# Designing a minibinder for a Paracoccaceae DUF1127 domain-containing protein

Target, a DUF1127 domain-containing protein from Paracoccaceae: MRERLQSVFARWRSLKEIEALSERDLSDIGLSRAEVIDFVQMPVDSPRRLAAMAEIFGLTEAELRAEHEAYLDLLRNCGHCGARRACSETLAHADQARPADCGFCPNAAEYAARAALKAQAAR

Starting minibinder: GKEELAAEILKSAEKGEPKMEAKKTRGYYYVGITYADENGKRTPVVLVFKSEEEFEKVKKMSVKEFIEKYPEQLAETMLEIESIAKENN

The predicted pose of the binder on its target:
Amino acid sequence: MRERLQSVFARWRSLKEIEALSERDLSDIGLSRAEVIDFVQMPVDSPRRLAAMAEIFGLTEAELRAEHEAYLDLLRNCGHCGARRACSETLAHADQARPADCGFCPNAAEYAARAALKAQAAR
Amino acid sequence: GKEELAAEILKSAEKGEPKMEAKKTRGYYYVGITYADENGKRTPVVLVFKSEEEFEKVKKMSVKEFIEKYPEQLAETMLEIESIAKENN
């Protein structure tokens, strides 16, 4: 399933191609046509931004990817983000950034929750 | 530290544009807010639950009730999150 989604991002870059997908094609990737449009129209650096922001909270990309549906939700939020300038400014100095600085991020609450679970498990 | 952070969180309930978010996912639940501190910086804070019963009870609270009931726990959780971030994976 994850590899099929990566194939969607690499493969379908135009609305014309997406409109040509059959219902079987959509079923195979587990997305609606609207969702495919959403993912291919988001800024191409959205997965990179997502991973970099999560690292500020002490989370690895592998941890985020462990739950496929949860990862897709994070990616949707990042792809529709209205705070891309604040994100870019934070990521330009990511080694100095703290979770408390990241309230602009639509994923901040979930990154915080996962970090809290990780901290509690490390006790 | 924690007492000052808890007081700041409580003030957000009065000045507030806190936005409350509640999410159920496999293995855990959270209820969280993003609040504006005295400098206008928006800061995320959460509580995490393993009990669905407790999550459903807290989820039904208003943002103000949530903040007023749990300011020290929210502050403590925020300090724990900062600790993990500093360990630098």

All structures and binding outcomes here came from computation, and none was measured in an experiment.

## The binder's strands

Step 1 made the change p.Arg42Lys in strand 3 of the binder. Arg42 had rested against the target's Gly103 and shared a backbone-to-backbone hydrogen bond with it. The modelled interface was essentially unchanged, so the starting design remained the template. Lys42 made the same contacts, although binder Tyr28 lost its hydrogen bond to target Arg114. A bond between backbones probably cared little which long, basic side chain was attached.

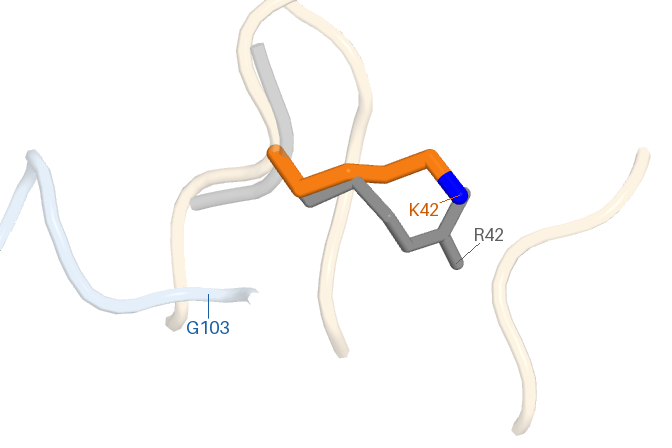
The p.Arg42Lys change beside target Gly103, with the old side chain in gray, the new one in orange and target residues in blue. Only one of the repeated predictions is pictured each time, with dashes for its possible hydrogen bonds; a bond that most other predictions lack is treated as absent in the text.

Step 2 introduced p.Thr25Arg in strand 1, where the threonine had no steady contact with the target. The modelled interface improved, and this variant became the template. Arg25 packed on target Ala70 and formed salt bridges with target Asp73 and Glu110. Elsewhere, binder Pro44 came away from target Gly103, and binder Glu82 lost its salt bridge to target Arg98. The gain likely came from placing a positive charge on a side chain long enough to reach an acidic patch.

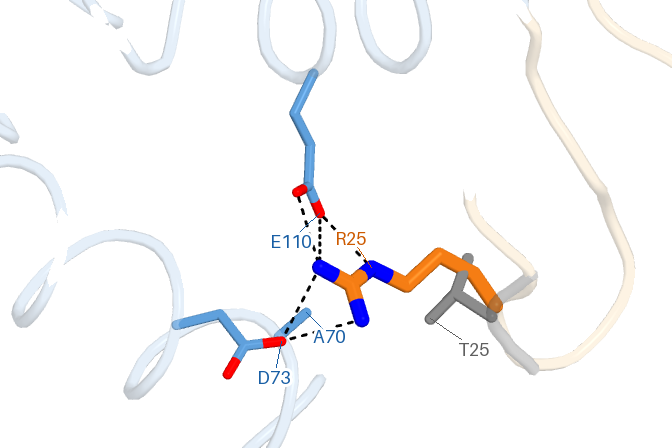
The p.Thr25Arg change with target Ala70, Asp73 and Glu110.

## The C-terminal helix and strand 3

Step 3 tried p.Asn89Gln at the binder's C-terminus, where the asparagine only grazed target Glu55 and Ile56. This left the modelled interface much as it was, and the template stayed. Gln89 brushed target Asp95 and Ala97 instead. Trading one fleeting contact for another at a chain end presumably counted for little.

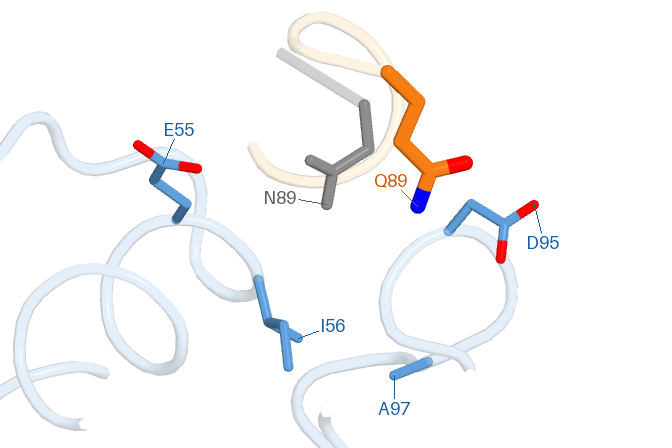
The p.Asn89Gln change with target Glu55, Ile56, Asp95 and Ala97.

In step 4, p.Glu80Met replaced a helix 3 glutamate that had hydrogen-bonded to target Gln120 and formed a salt bridge with target Arg123. The modelled interface held level, and the change was not kept. Met80 gave up both polar interactions and simply packed on Gln120. Those interactions may have been worth little because water competes well for charged groups near the end of a chain.

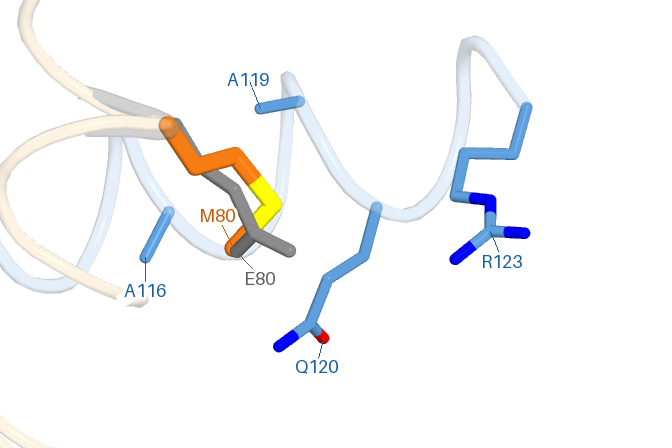
The p.Glu80Met change with target Ala116, Ala119, Gln120 and Arg123.

Step 5 combined p.Arg42Pro, p.Ile84Leu and p.Asn89Gln. Arg42 had held the backbone bond to target Gly103, Ile84 in helix 3 had packed on target Gly58, Lys118 and Ala119, and Asn89 had made only glancing contact. Together they improved the modelled interface, and all three entered the template.

Pro42 kept the packing and backbone bond with Gly103, evidently through its carbonyl, since proline has no amide hydrogen. Leu84 retained Gly58 and Lys118 but traded Ala119 for target Ala115, while Gln89 hydrogen-bonded to the backbone of target Ala97. Binder Pro44 regained Gly103 but left target Phe57 and Pro99, and binder Thr43 lost its bond to the backbone of target Ala100. Proline may have stiffened the strand, and leucine generally suits a helix better than isoleucine. No single change could be credited, though Gln89 alone had made no difference in step 3.

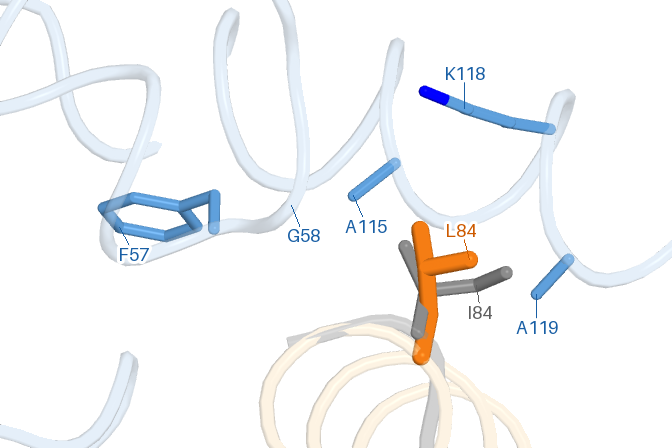
The p.Ile84Leu change with target Phe57, Gly58, Ala115, Lys118 and Ala119.

Step 6 tested p.Thr43Ser in strand 3, where the threonine packed on target Ala100. The modelled interface neither improved nor deteriorated, so Thr43 stayed. Ser43 replaced that packing with a hydrogen bond to the Ala100 backbone, and binder Leu84 picked up target Ala119. However, binder Glu82 lost its own bond to Ala100, and binder Pro44 slipped off target Gly103. The gains and losses may simply have cancelled.

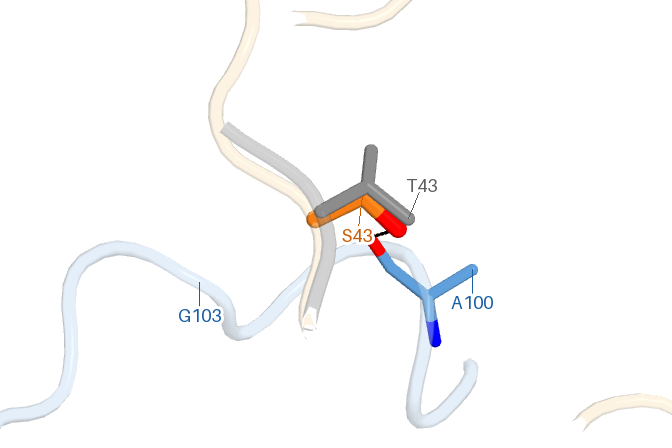
The p.Thr43Ser change with target Ala100 and Gly103.

Step 7 joined p.Thr43Ser to p.Lys15Arg in helix 1 and p.Pro18Ala in a loop. Of the original residues, only Thr43 had a steady target contact, with Ala100. Again the modelled interface showed no real shift, and the template was retained. Ser43 bonded to the Ala100 backbone as before, while Arg15 and Ala18 stayed clear of the target, which probably explained why they added nothing.

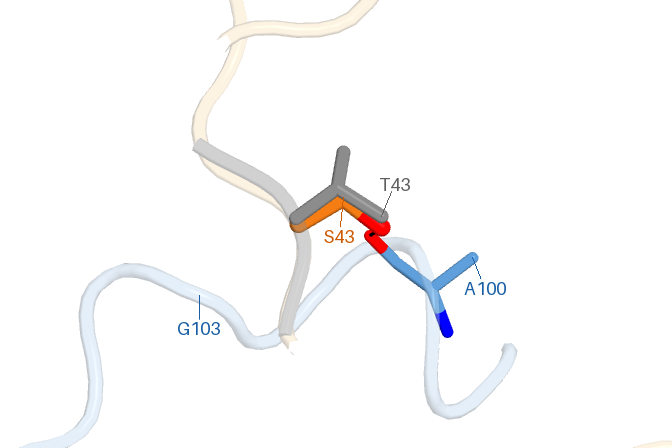
The p.Thr43Ser change from step 7, with target Ala100 and Gly103.

## Helix 3 and the face of the sheet

Step 8 made p.Gln73Glu at a position in the binder's helix 3 with no steady target contact. The modelled interface was unaffected, and the change was dropped. Glu73 did not engage the target either, so its charge apparently had no partner to attract or repel.

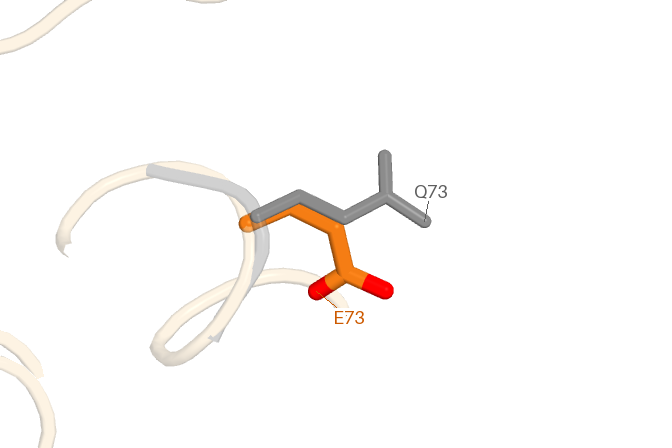
The p.Gln73Glu change, with no target residue close enough to be drawn.

Step 9 brought together p.Lys23Trp, p.Tyr30Gln and p.Glu80Pro. Lys23 in strand 1 had formed a salt bridge with target Glu110. Tyr30 in strand 2 had packed on target Ala109, Glu110 and Ala113 and hydrogen-bonded to Glu110, while Glu80 had bonded to target Gln120.

The modelled interface deteriorated sharply, and the template stood. The variant could not be placed on the target with confidence, so there were no new contacts to read. Tryptophan removed a complementary charge, glutamine removed a flat packing surface, and proline could have disrupted helix 3. Any of these might have been responsible.

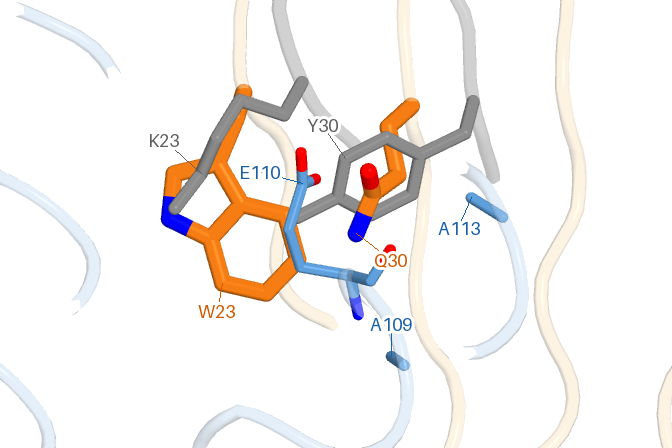
The p.Tyr30Gln and p.Lys23Trp changes with target Ala109, Glu110 and Ala113.

In step 10, p.Ile67Val shortened a helix 3 residue that had no lasting contact with the target. No appreciable difference appeared in the modelled interface, and Ile67 stayed. Val67 was also out of contact, and the binder seemed to absorb the loss of a methylene group there.

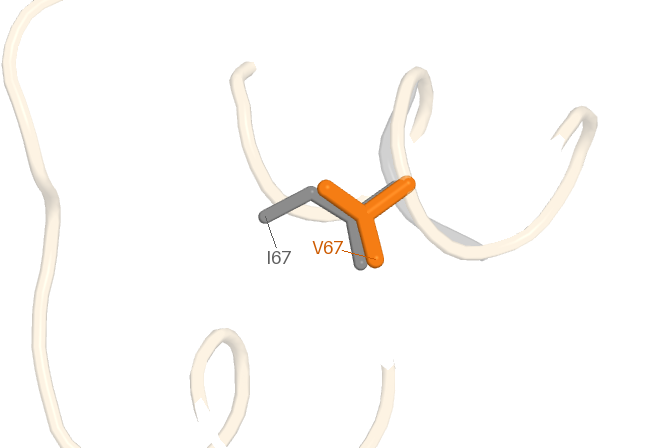
The p.Ile67Val change, with no target residue near enough to show.

Step 11 combined p.Ile9Leu in helix 1, p.Tyr29Lys in strand 2 and p.Leu84Tyr. Ile9 and Tyr29 had made no steady target contacts, whereas Leu84 had packed on target Gly58, Ala115 and Lys118. The modelled interface came out about the same, and none of the changes was kept.

Leu9 and Lys29 remained off the interface, while Tyr84 kept the leucine's partners and added target Ala119. Among other shifts, binder Glu38 gained packing on target Ala83, and binder Lys41 lost its salt bridge to target Asp101 but also moved away from the like charge of target Arg98. Position 84 appeared to have room for a ring, with no net benefit in this combination.

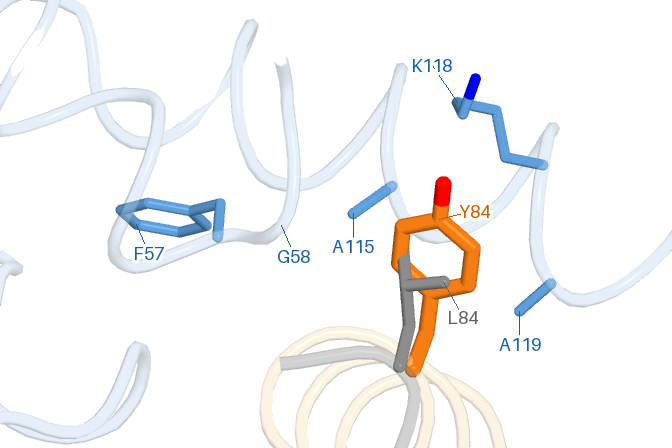
The p.Leu84Tyr change with target Phe57, Gly58, Ala115, Lys118 and Ala119.

Step 12 paired p.Leu84Tyr with p.Arg25Lys and p.Asn88Gln. Leu84 had sat against target Gly58, Ala115 and Lys118, and Asn88 against Gly58. Arg25 had packed on target Ala70 and Asp73 and formed salt bridges with Asp73 and target Glu110. Overall the modelled interface held steady, leaving the template in place.

Lys25 kept only Glu110 as a partner. Tyr84 traded Ala115 for target Ala119 and hydrogen-bonded to Lys118, Gln88 stayed on Gly58, and binder Gln89 lost its bond to target Ala97. A positive charge reaching Glu110 may therefore have been the main need at position 25, although the other changes could have masked a loss.

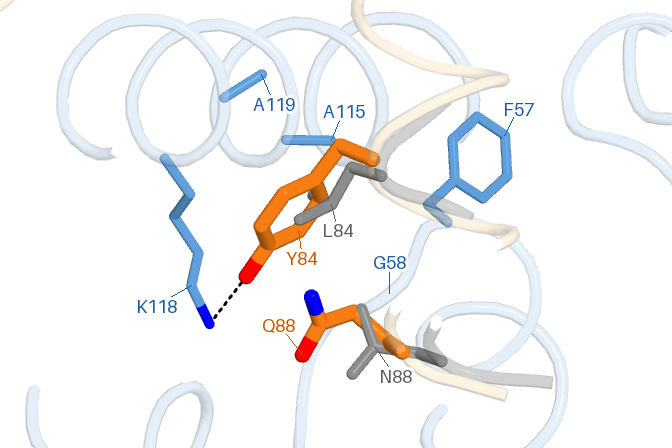
The p.Leu84Tyr and p.Asn88Gln changes with target Phe57, Gly58, Ala115, Lys118 and Ala119.

## The flanks of helix 3

Step 13 removed a side chain with p.Glu82Gly. The glutamate had packed on target Pro99 and hydrogen-bonded to the backbone of target Ala100. The modelled interface stayed at about the same level, and the template kept Glu82. Gly82 made no steady contact, and binder Leu84 lost touch with target Gly58. Since even glycine, which tends to weaken helices, was tolerated, the glutamate's contacts were probably dispensable.

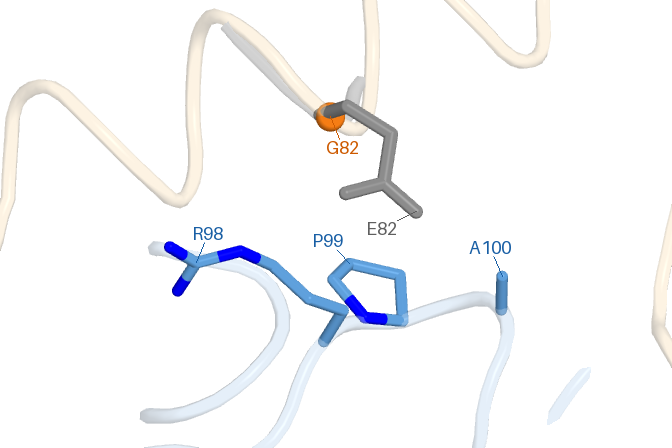
The p.Glu82Gly change with target Arg98, Pro99 and Ala100.

Step 14 applied p.Glu80Ala to the residue that hydrogen-bonded to target Gln120. There was little effect on the modelled interface, and the change was set aside. Ala80 only skimmed target Ala119, while binder Arg25 lost packing on target Asp73 and binder Leu84 on target Gly58. Like methionine earlier, alanine suggested that position 80 needed no particular contact, at least with a residue that suited a helix.

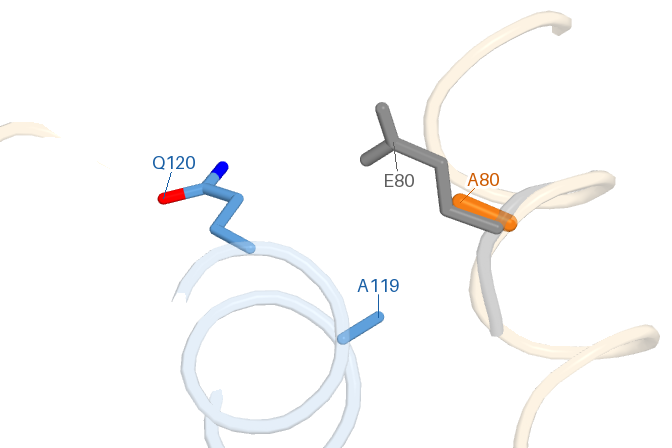
The p.Glu80Ala change with target Ala119 and Gln120.

Step 15 reversed a charge with p.Glu72Lys, at a helix 3 position lacking steady target contact. The modelled interface was no better and no worse, so the template stayed. Lys72 found no partner either, and was presumably too far from the target for its charge to matter.

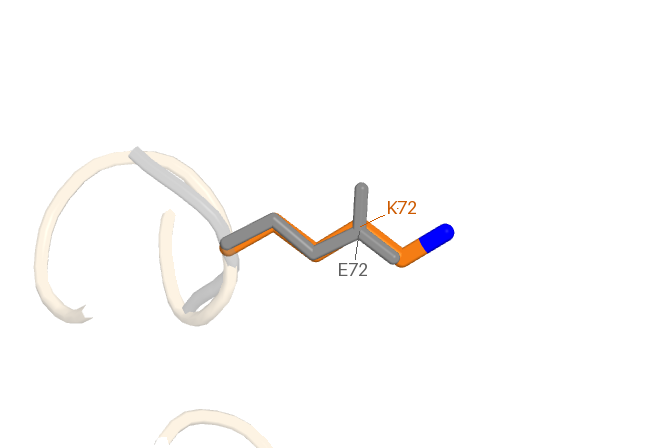
The p.Glu72Lys change, with no target residue within drawing range.

## The sheet and helix around the target's C-terminal segment

In step 16, p.Tyr30Phe removed the hydroxyl from a residue that packed on target Ala109, Glu110 and Ala113 and hydrogen-bonded to Glu110. The modelled interface remained comparable, and Tyr30 was retained. Phe30 lost the hydrogen bond but kept all of that packing, which suggested that any contribution from this position came mainly from the ring.

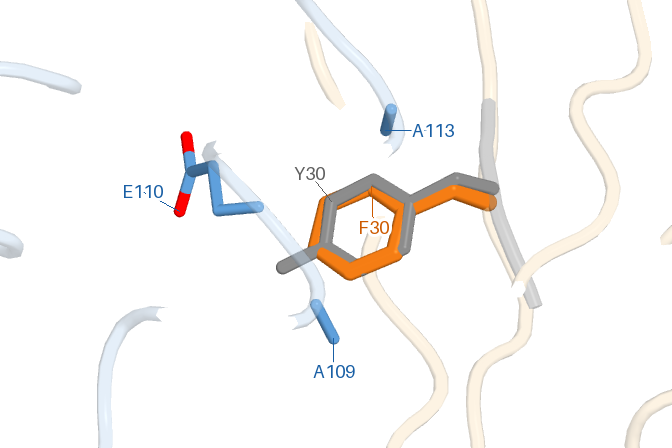
The p.Tyr30Phe change with target Ala109, Glu110 and Ala113.

Step 17 combined p.Arg25Tyr, p.Ile81Val and p.Ala85Asp. Arg25 had formed salt bridges with target Asp73 and Glu110. In helix 3, Ile81 had packed among target Pro99, Ala112, Ala115 and Ala116, and Ala85 against target Phe57 and Pro99.

A large deterioration of the modelled interface followed, and the template was kept. No reliable binding arrangement emerged. Aspartate would have pushed a charge against nonpolar rings, valine could have left a gap, and tyrosine offered no positive charge to the acidic patch. Losing that charge seemed insufficient as the whole explanation, because the starting design had managed with threonine, but the effects could not be separated.

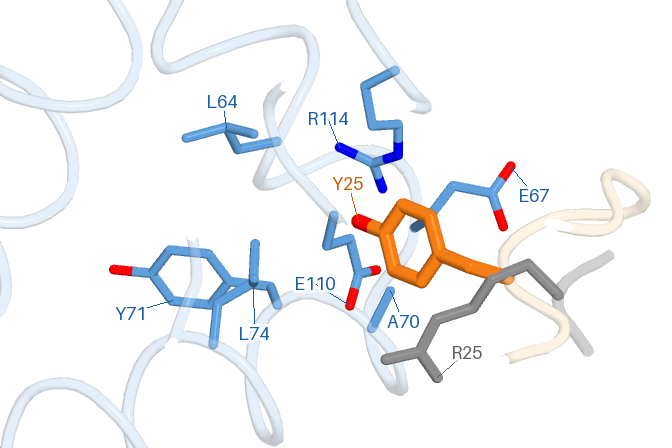
The p.Arg25Tyr change laid onto the template's pose, with target Leu64, Glu67, Ala70, Tyr71, Leu74, Glu110 and Arg114.

Step 18 tried p.Glu82Tyr in place of the glutamate that touched target Pro99 and bonded to the backbone of target Ala100. The modelled interface was largely unmoved, and the template did not change. Tyr82 packed on both residues without the hydrogen bond. With glycine, glutamate and tyrosine all faring alike, position 82 looked like a permissive edge site.

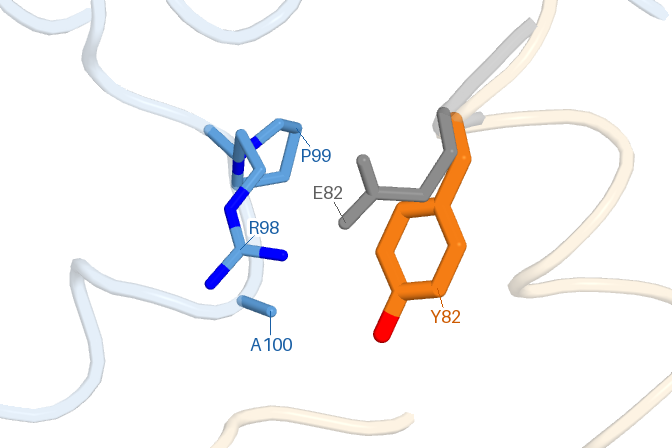
The p.Glu82Tyr change with target Arg98, Pro99 and Ala100.

Step 19 introduced p.Tyr30Leu, p.Val48Leu and p.Glu82Leu. Tyr30 had covered target Ala109, Glu110 and Ala113, Val48 in strand 3 had packed on target Ala113 and Leu117, and Glu82 had contacted target Pro99 and Ala100.

The modelled interface deteriorated severely, and the changes were discarded. The prediction gave no trustworthy placement of the binder. Given the tolerance of position 82, the sheet changes were the likelier causes. Leu30 lacked the flat ring, and Leu48 was larger than valine and less suited to a strand, so it may have crowded the target's helix. Neither was tested alone.

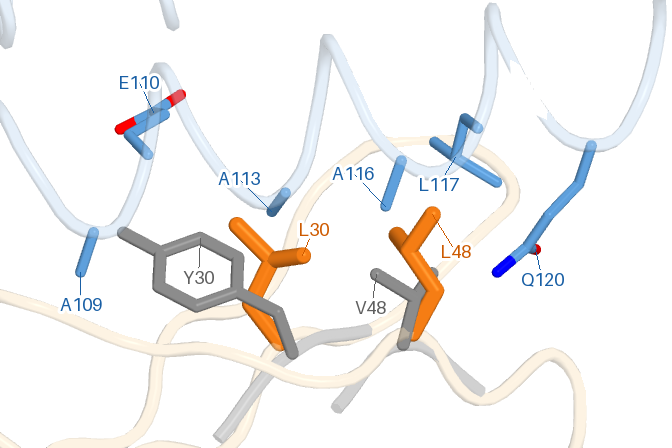
The p.Val48Leu and p.Tyr30Leu changes laid onto the template's pose, with target Ala109, Glu110, Ala113, Ala116, Leu117 and Gln120.

## What this target wants from a binder

The best design was the template from step 5, carrying p.Thr25Arg, p.Arg42Pro, p.Ile84Leu and p.Asn89Gln. Its modelled interface was confidently predicted and had improved on that of the starting design.

Final minibinder: GKEELAAEILKSAEKGEPKMEAKKRRGYYYVGITYADENGKPTPVVLVFKSEEEFEKVKKMSVKEFIEKYPEQLAETMLEIESLAKENQ

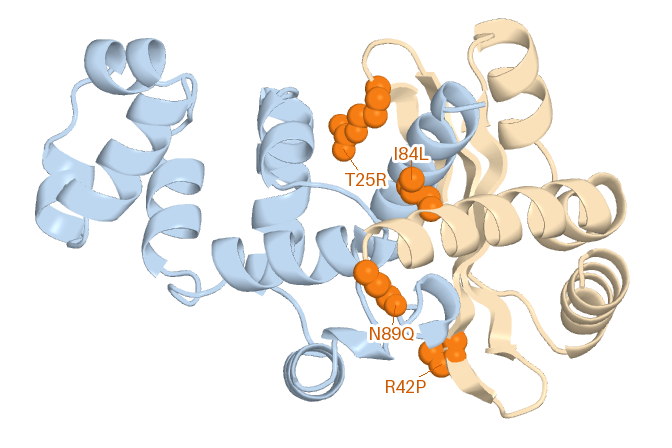
The whole final complex, with the target in pale blue, the binder in pale orange and side chains that differ from the start as orange spheres.

The predictions favored long, positive side chains facing target Asp73 and Glu110. Arginine at binder position 25 was the only change that improved the modelled interface by itself, and binder Lys23 also paired with Glu110.

They also favored keeping a close nonpolar fit around the target's alanine-rich C-terminal helix. On the binder's sheet, that meant an aromatic ring at position 30, with Tyr28, Val46 and Val48 alongside. On its helix 3, it meant Ile81, a small Ala85 against target Phe57 and Pro99, and a larger hydrophobic residue such as leucine at 84. Binder position 42 kept its backbone bond to target Gly103 with arginine, lysine or proline, and proline belonged to the improving combination.

Binder positions 43, 80 and 82 accepted the single substitutions tried, and changes away from the interface brought no predicted gain. The predictions argued against combinations that removed the ring at 30, enlarged Val48, replaced the positive charges at 23 or 25 with aromatics, shrank Ile81, charged position 85 or put proline within helix 3. Each of these appeared only alongside other changes, so its individual cost remained uncertain.